Redesigning a minibinder for a putative nucleotidyltransferase

The target was a putative nucleotidyltransferase from Pseudomonadota.

Target sequence: MRPSIALQQHRDRIREIALSHRVTDVRVFGSVLRGEDREGSDLDLLVDPTSETTYFDLGGIQYELSELLGLRVDVLTPGSLPERFKQKVLDEAQRV

Starting binder sequence: MSPFRAYLEEKARRKGVSEDIVDAVERRIRRLAEREGVDPDALANLDLAEAAARRAAERSGDSPRRKLRAARRFLSYAQRIDREIDRLLDRAAR

A model of the two together, with the target as the first chain:
């Protein structure tokens, strides 16, 4: 299944799972936004952590969404992005 | 107290697990993480984890997909560690 189709079919559940962990927002970026995704593409997500968020939370999001969708899901935070790509990703990312 | 110990104590408190068990669980998890070259304190401290992720992504060259794969592996390890922690604490809580 293409990640863009999975996102469209499961948008509310994706948001629910992501926000059930200690993050305040979940956005999509990358090939899904540009319509360049194909079967086998990953779903790229950007989440906004709180001061209490740990990578255990992020690992949980990644795992649960991968299980739900049958897709590889990549989870990133703004602080984990390389500086030269950070602004581009932040400008293009769209709320789930 | 270290970030990882703090994380472990809070999780154990919610499960009703004694401090003696938390000591043993911490030692076991730190040995597993050392074998994999991962610092549990980084997993439990967002600033440390994000800095490590940035360094790993920068080493992956210009390929966005390689950067994302590296990040995915790191989070997969975090999740596996968290599952092992839960397994150990749940056994002790019974």
């Amino acid at each position: 299944m293409r990640p863009s189709i999975a996102l469209q079919q499961h948008r509310d559940r994706i948001r629910e799972i992501a926000l059930s962990h200690r993050v305040t927002d979940v956005r999509v970026f990358g090939s899904v936004l540009r319509g360049e995704d194909r079967e086998g593409s990953d779903l790229d997500l950007l989440v906004d952590p709180t001061s209490e968020t740990t990578y255990f939370d992020l690992g949980g999001i990644q795992y649960e969404l991968s299980e739900l969708l049958g897709l590889r899901v990549d989870v990133l935070t703004p602080g984990s992005l390389p500086e030269r790509f950070k602004q581009k990703v932040l400008d293009e990312a769209q709320r789930v | 107290m270290s970030p990882f110990r703090a994380y472990l104590e809070e999780k154990a408190r919610r499960k009703g697990v004694s401090e003696d068990i938390v000591d043993a669980v911490e030692r076991r998890i730190r040995r597993l993480a050392e074998r994999e070259g991962v610092d549990p304190d980084a997993l439990a401290n967002l600033d440390l984890a994000e800095a490590a992720a940035r360094r790993a992504a920068e080493r992956s060259g210009d390929s966005p997909r390689r950067k994302l794969r590296a990040a995915r592996r790191f989070l997969s390890y975090a999740q596996r560690i968290d599952r092992e922690i839960d397994r150990l604490l749940d056994r002790a809580a019974r």

All structures and binding outcomes described here were predicted by computation, not measured.

The first trial made L43→F/E50→R/A78→L in the binder. L43 had a backbone hydrogen bond to target Y55 and lay against F56, E50 hydrogen-bonded to target T77, and A78 touched target Y55. Computed binding was far weaker, with no reliable placement on the target. No single substitution could be blamed, and the starting design remained the parent, the best design so far and the basis for the next trial.

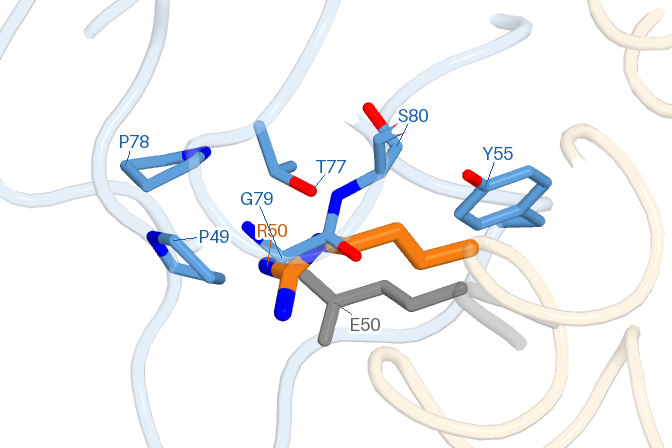
E50→R overlaid on the parent's pose near target T77, G79 and S80, with the old side chain gray, the new one orange and target residues blue. The close-ups each come from a single predicted structure, whose polar contacts are dashed; a bond that most other predictions lack is treated as absent in the text.

Y7→M replaced a tyrosine in the binder's first helix that rested on target F56. Taken alone, this substitution was predicted to bind far less tightly than the parent and was dropped. No dependable complex emerged, so it is only an inference that F56 needed a ring at this position.

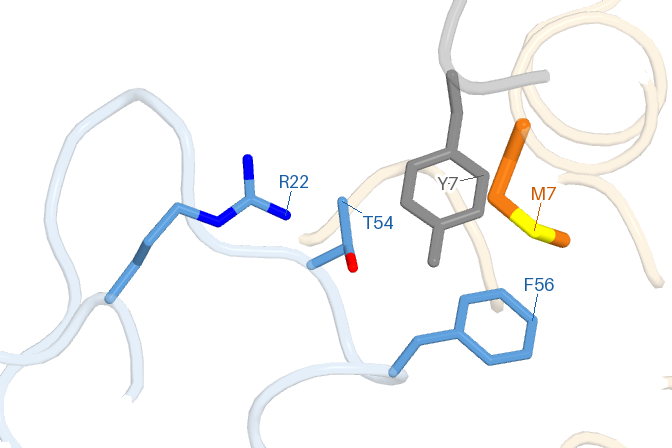
Y7→M beside target R22, T54 and F56.

Next came Y7→K/L43→E/A71→L. Y7 and L43 both touched target F56, while A71 only grazed target Q62 and L76. The prediction marked this as probably a much worse binder, and it was discarded. Its position on the target was uncertain, though placing charges around a phenylalanine ring was a plausible cost.

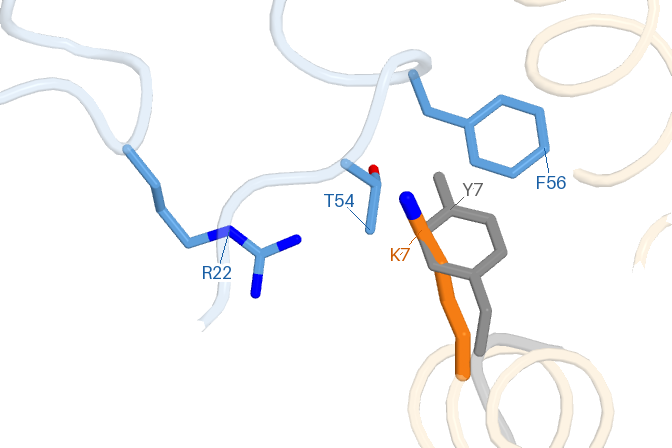
Y7→K overlaid on the parent's pose near target R22, T54 and F56.

L43→D/L68→V/D82→N changed L43 and D82, both against target F56, and L68, which lay on target D74 and L76. Carrying these, the binder was about unchanged in predicted binding, and the parent stayed. D43 touched target Y55 without the backbone hydrogen bond, V68 met target F29 and F85, and N82 and Y7 hydrogen-bonded to the backbone of target F56. Gains may have offset losses.

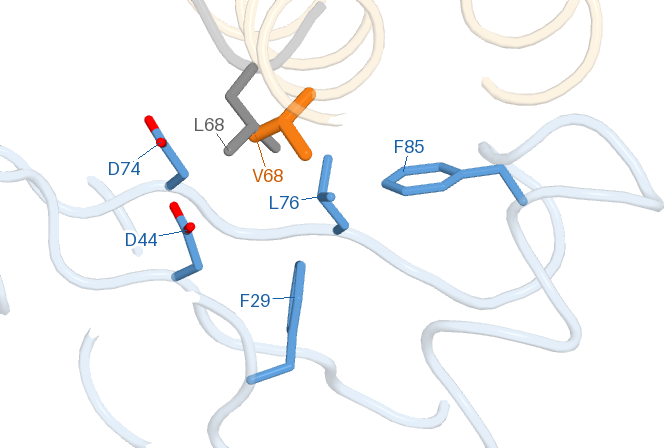
L68→V among target F29, D74, L76 and F85.

A71→Y enlarged the alanine in binder helix 5 that scarcely reached target Q62 and L76. When it was introduced, predicted binding improved, and the variant became the parent. The tyrosine hydrogen-bonded to the backbone of target V75, in a strand, and pressed against L76 and S80. Filling this space apparently outweighed the losses, which included a salt bridge from binder D62 to target R84.

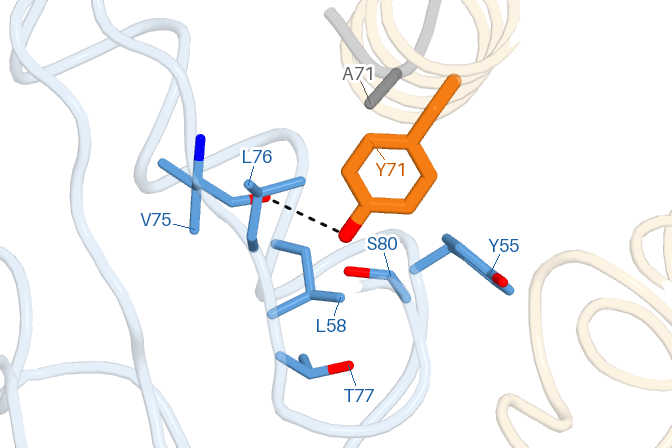
A71→Y near target Y55, V75, L76 and S80.

In E10→R/A49→G/Q79→H, only Q79 had steady contacts in the parent, with target G59 and Y63. The binder was expected to attach more firmly with these substitutions, and all were carried forward. H79 kept the same partners, G49 brushed target Y55, and R10 sat near target R22, a like charge. These contacts did not explain the gain.

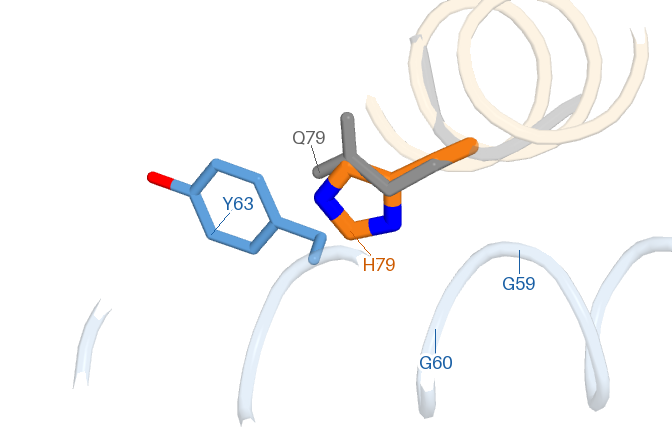
Q79→H beside target G59, G60 and Y63.

L46→P altered a leucine in binder helix 4 that sat against target P49 and Y55. The computation gave weaker binding, so the leucine stayed. Proline only skimmed target T53, T54 and Y55, and binder Y71 also lost touch with Y55. Proline's shorter reach probably left this patch poorly covered, and its constrained backbone may have disturbed the helix.

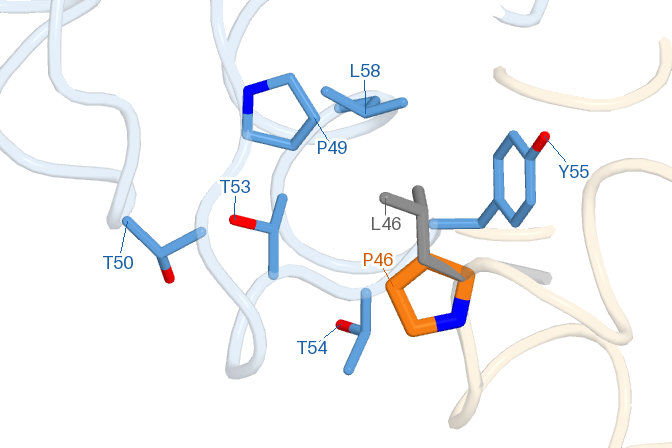
L46→P near target P49, T53, T54 and Y55.

I81→W put a large ring in place of an isoleucine in binder helix 5 that touched target F56. On its own, the variant seemed in the prediction to bind about as tightly as the parent, and it was not kept. Tryptophan hardly reached F56, and binder L46 and Y71 lost contact with target Y55. New contacts around target S80 and P82 may have compensated.

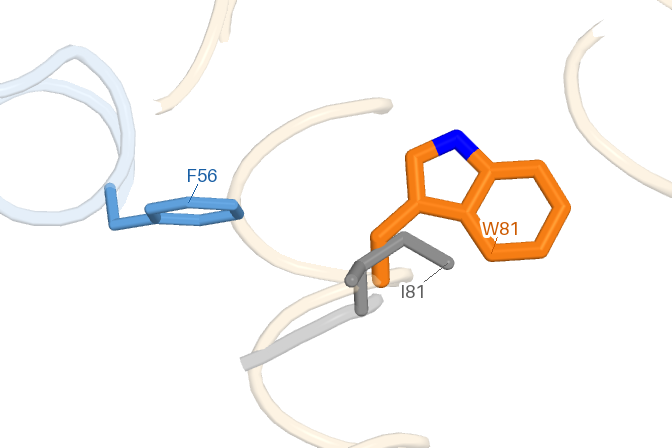
I81→W beside target F56.

A78→L, now tried alone, enlarged a binder alanine lying against target Y55. The modelled result was probably a worse binder, and alanine was retained. Leucine touched both Y55 and F56 of the target, but binder Y71 and L75 came away from Y55. The added bulk seems to have displaced its neighbors from the ring they shared.

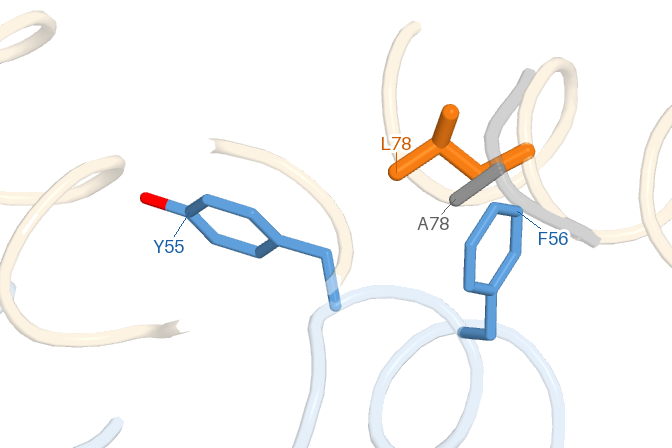
A78→L beside target Y55 and F56.

I81→M returned to the isoleucine on target F56. Relative to the parent, the methionine variant was essentially unchanged in computed binding and was set aside. M81 made only glancing contact with F56. Together with the tryptophan result, this suggested that close packing from position 81 contributed little.

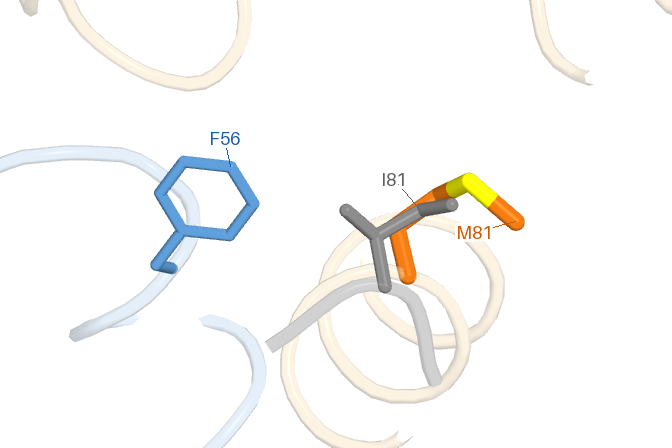
I81→M beside target F56.

Y71→R replaced the tyrosine that touched target Y55, L76 and S80 and hydrogen-bonded to the V75 backbone. With arginine introduced, modelled binding improved, giving a new parent. R71 kept the bond to V75 and the packing against Y55 and L76, and added a hydrogen bond to Y55. Binder E50 also gained a hydrogen bond to target Y55 and contact with S80. A long, flexible side chain may have fitted here more easily than a rigid ring.

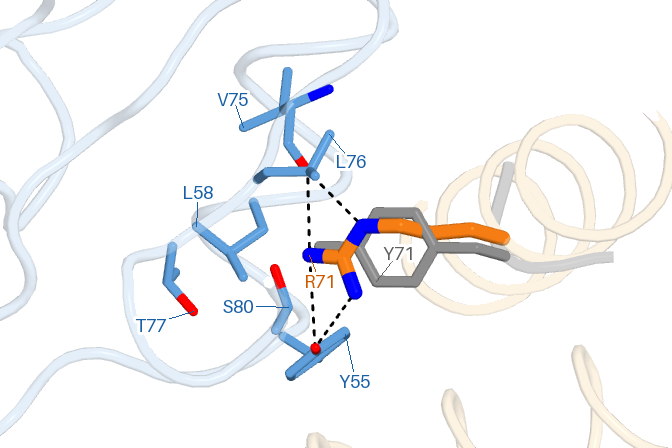
Y71→R among target Y55, V75, L76 and S80.

R71→M then removed the charged group at this position, where arginine hydrogen-bonded to target Y55 and V75. The binder was predicted to attach with about equal firmness, and arginine stayed. Methionine lay against target L76 and P82 without those bonds, and binder E50 lost its bond to Y55, while binder R54 and K67 gained contacts with target S80 and P82, respectively. Arginine's hydrogen bonds thus looked replaceable, with length and flexibility perhaps mattering more than charge.

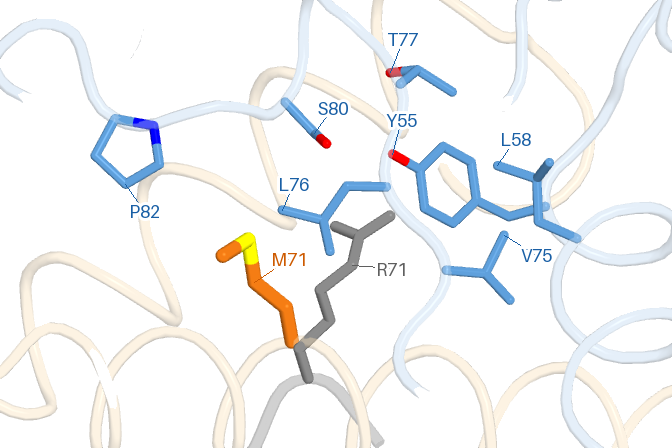
R71→M near target Y55, V75, L76 and P82.

L46→Y revisited the leucine on target P49 and Y55. Computed binding was about the same, and the parent was retained. Tyrosine still covered P49, reached target T53 and hydrogen-bonded to T77, while binder E50 lost contact with target S80. Unlike proline, it was apparently large enough to stand in for leucine.

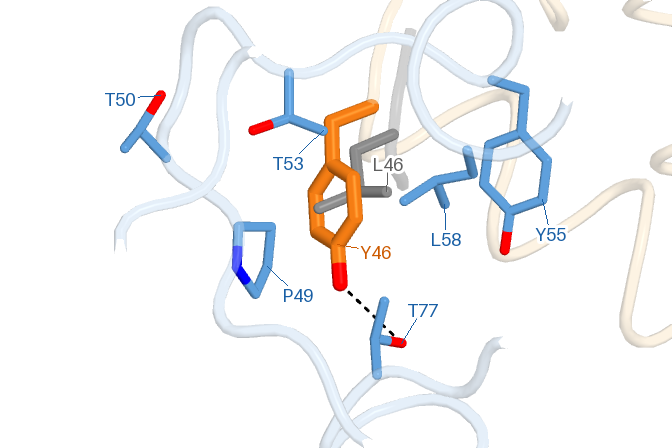
L46→Y near target P49, T53, Y55 and T77.

L43→P/R72→M/L75→R came next. L43 made backbone hydrogen bonds with target Y55 and F56, binder R72 formed salt bridges with target D42 and D74, and L75 nestled among target Y55, L58 and Q62. Taken together, the substitutions were predicted to make binding far less tight and were rejected. No trustworthy complex was available to separate the causes. Each was suspect, since proline cannot donate a backbone hydrogen bond, methionine cannot form salt bridges, and arginine brought charge to a largely nonpolar patch.

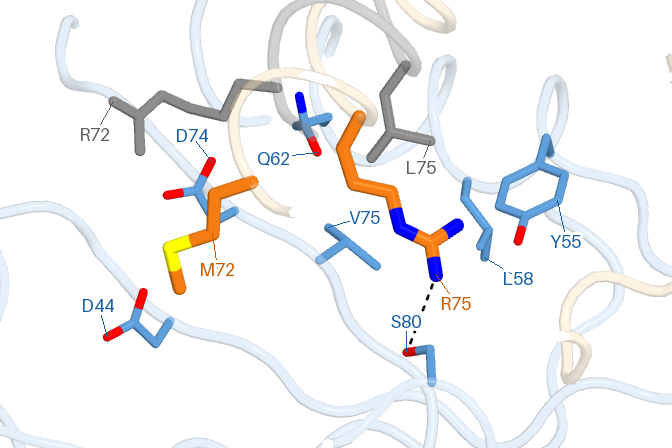
L75→R and R72→M near target Y55, L58, Q62 and D74.

In Y7→F/A44→F/L68→Y, Y7 had rested on target F56, A44 had grazed target T54 and F56, and L68 had touched target D74. The prediction pointed to a much worse binder, so the parent stood. The new residues kept similar contacts, with Y68 adding target L76, but binder F4 left target F56 and binder A53 left target Y55. These modest shifts did not clearly account for so large a drop.

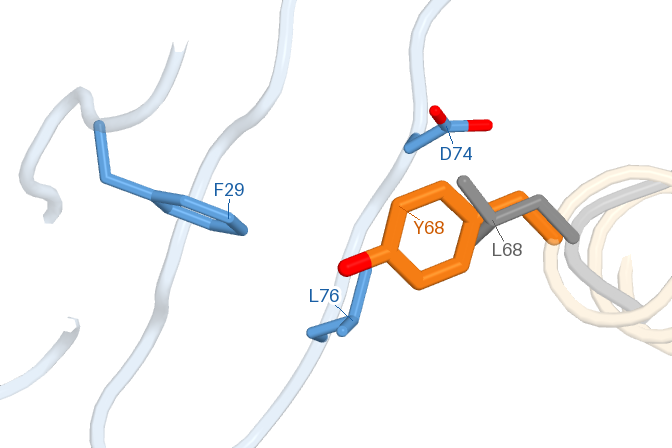
L68→Y near target F29, D74 and L76.

L43→W enlarged the leucine in binder helix 3 that touched target F56 and bonded to the backbone of Y55 and F56. Carrying tryptophan, the binder was about level with the parent in predicted binding, and leucine was kept. W43 preserved all these interactions, although binder A78 lost contact with target Y55. Bonds made through the backbone probably left some freedom in the size of the nonpolar side chain.

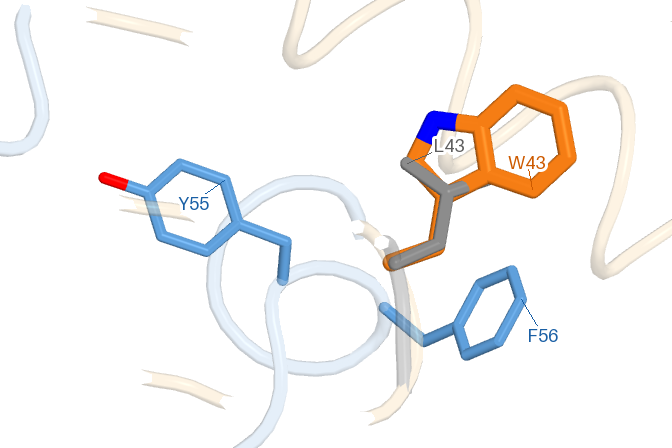
L43→W beside target Y55 and F56.

L43→F/E50→P/R71→Y changed that same leucine along with E50, which hydrogen-bonded to target Y55 and T77, and R71, which bonded to target Y55 and V75. When these were introduced, computed binding declined sharply, and the variant was dropped. P50 barely reached Y55, Y71 bonded only to V75, and F43 lost the backbone bond to target F56. Binder R54 also lost its bond to target G79. Proline may have distorted helix 4, but its effect was not isolated.

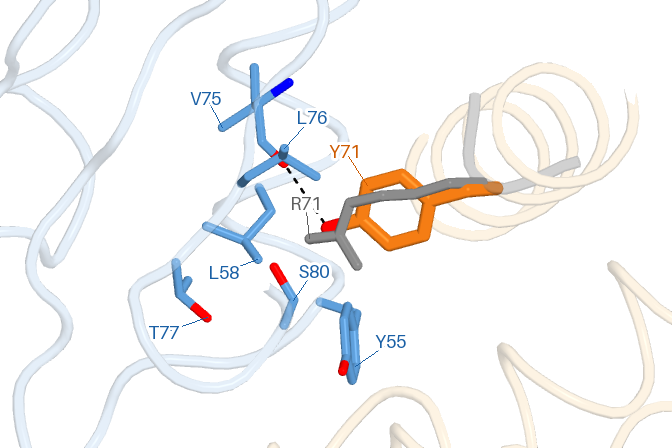
R71→Y near target Y55, V75, L76 and T77.

H79→Q restored the original glutamine where histidine lay against target G59 and Y63. The binder was expected to hold on about as firmly, and histidine stayed. Glutamine touched the same residues. This hinted that the earlier gain from E10→R/A49→G/Q79→H owed more to the other substitutions, though neither was tested alone.

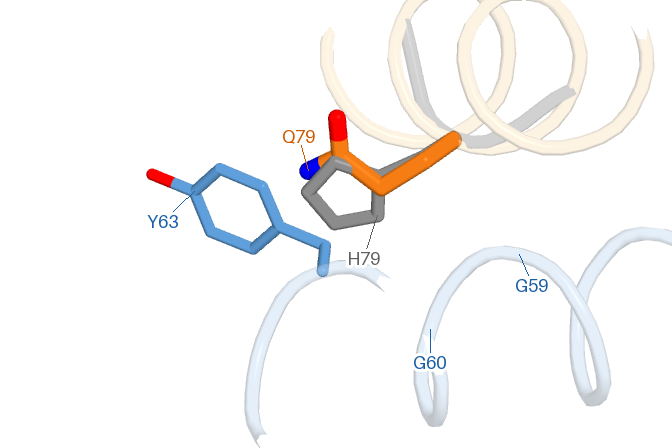
H79→Q beside target G59, G60 and Y63.

G49→V/R71→Y/H79→Q combined that reversal with changes to G49, which brushed target Y55, and R71, which bonded to target Y55 and V75. Computed binding was far weaker, and the parent was kept. V49 and Y71 both pressed against Y55, while binder E50 lost its hold on target Y55 and S80. Crowding around Y55 was a plausible cause, but tyrosine at position 71 had already fared worse than arginine, so valine's share was unclear.

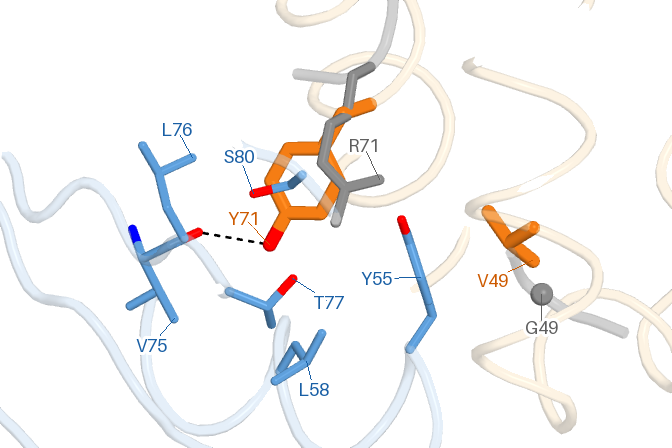
R71→Y and G49→V near target Y55, V75 and S80, with the parent overlaid on the variant's pose.

The best design overall was the one produced by Y71→R. It differed from the start by E10→R/A49→G/A71→R/Q79→H and was predicted to bind far better, with a confidently modelled interface.

Final binder sequence: MSPFRAYLERKARRKGVSEDIVDAVERRIRRLAEREGVDPDALANLDLGEAAARRAAERSGDSPRRKLRARRRFLSYAHRIDREIDRLLDRAAR

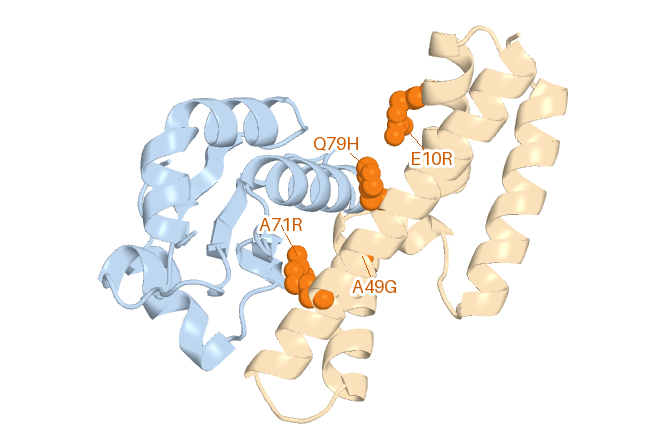
The final complex, with the target pale blue, the binder pale orange and side chains that differ from the start as orange spheres.

The predictions favor a binder that surrounds target Y55 and F56 without crowding them. Against F56, that means aromatic residues at binder positions 4 and 7 and a nonpolar residue such as leucine or tryptophan at 43, whose backbone bonds to the target's. Around Y55, they favor leucine or tyrosine at binder position 46, a hydrogen-bonding glutamate at 50, leucine at 75, and small residues at 78 and probably 49. The clearest gains came at binder position 71, where a long, flexible arginine or methionine reached the target strand around L76. Binder R72 supplied positive charge for target D42 and D74, although it, E50 and L75 were never changed alone, and F4 was never varied.

Binder positions 79 and 81 tolerated the alternatives tried. The predictions argue against proline in helix 4, methionine at 7 and extra bulk at 78. Less certainly, they also disfavor combinations that put several new charges beside target F56 or pull binder E50 away from target Y55.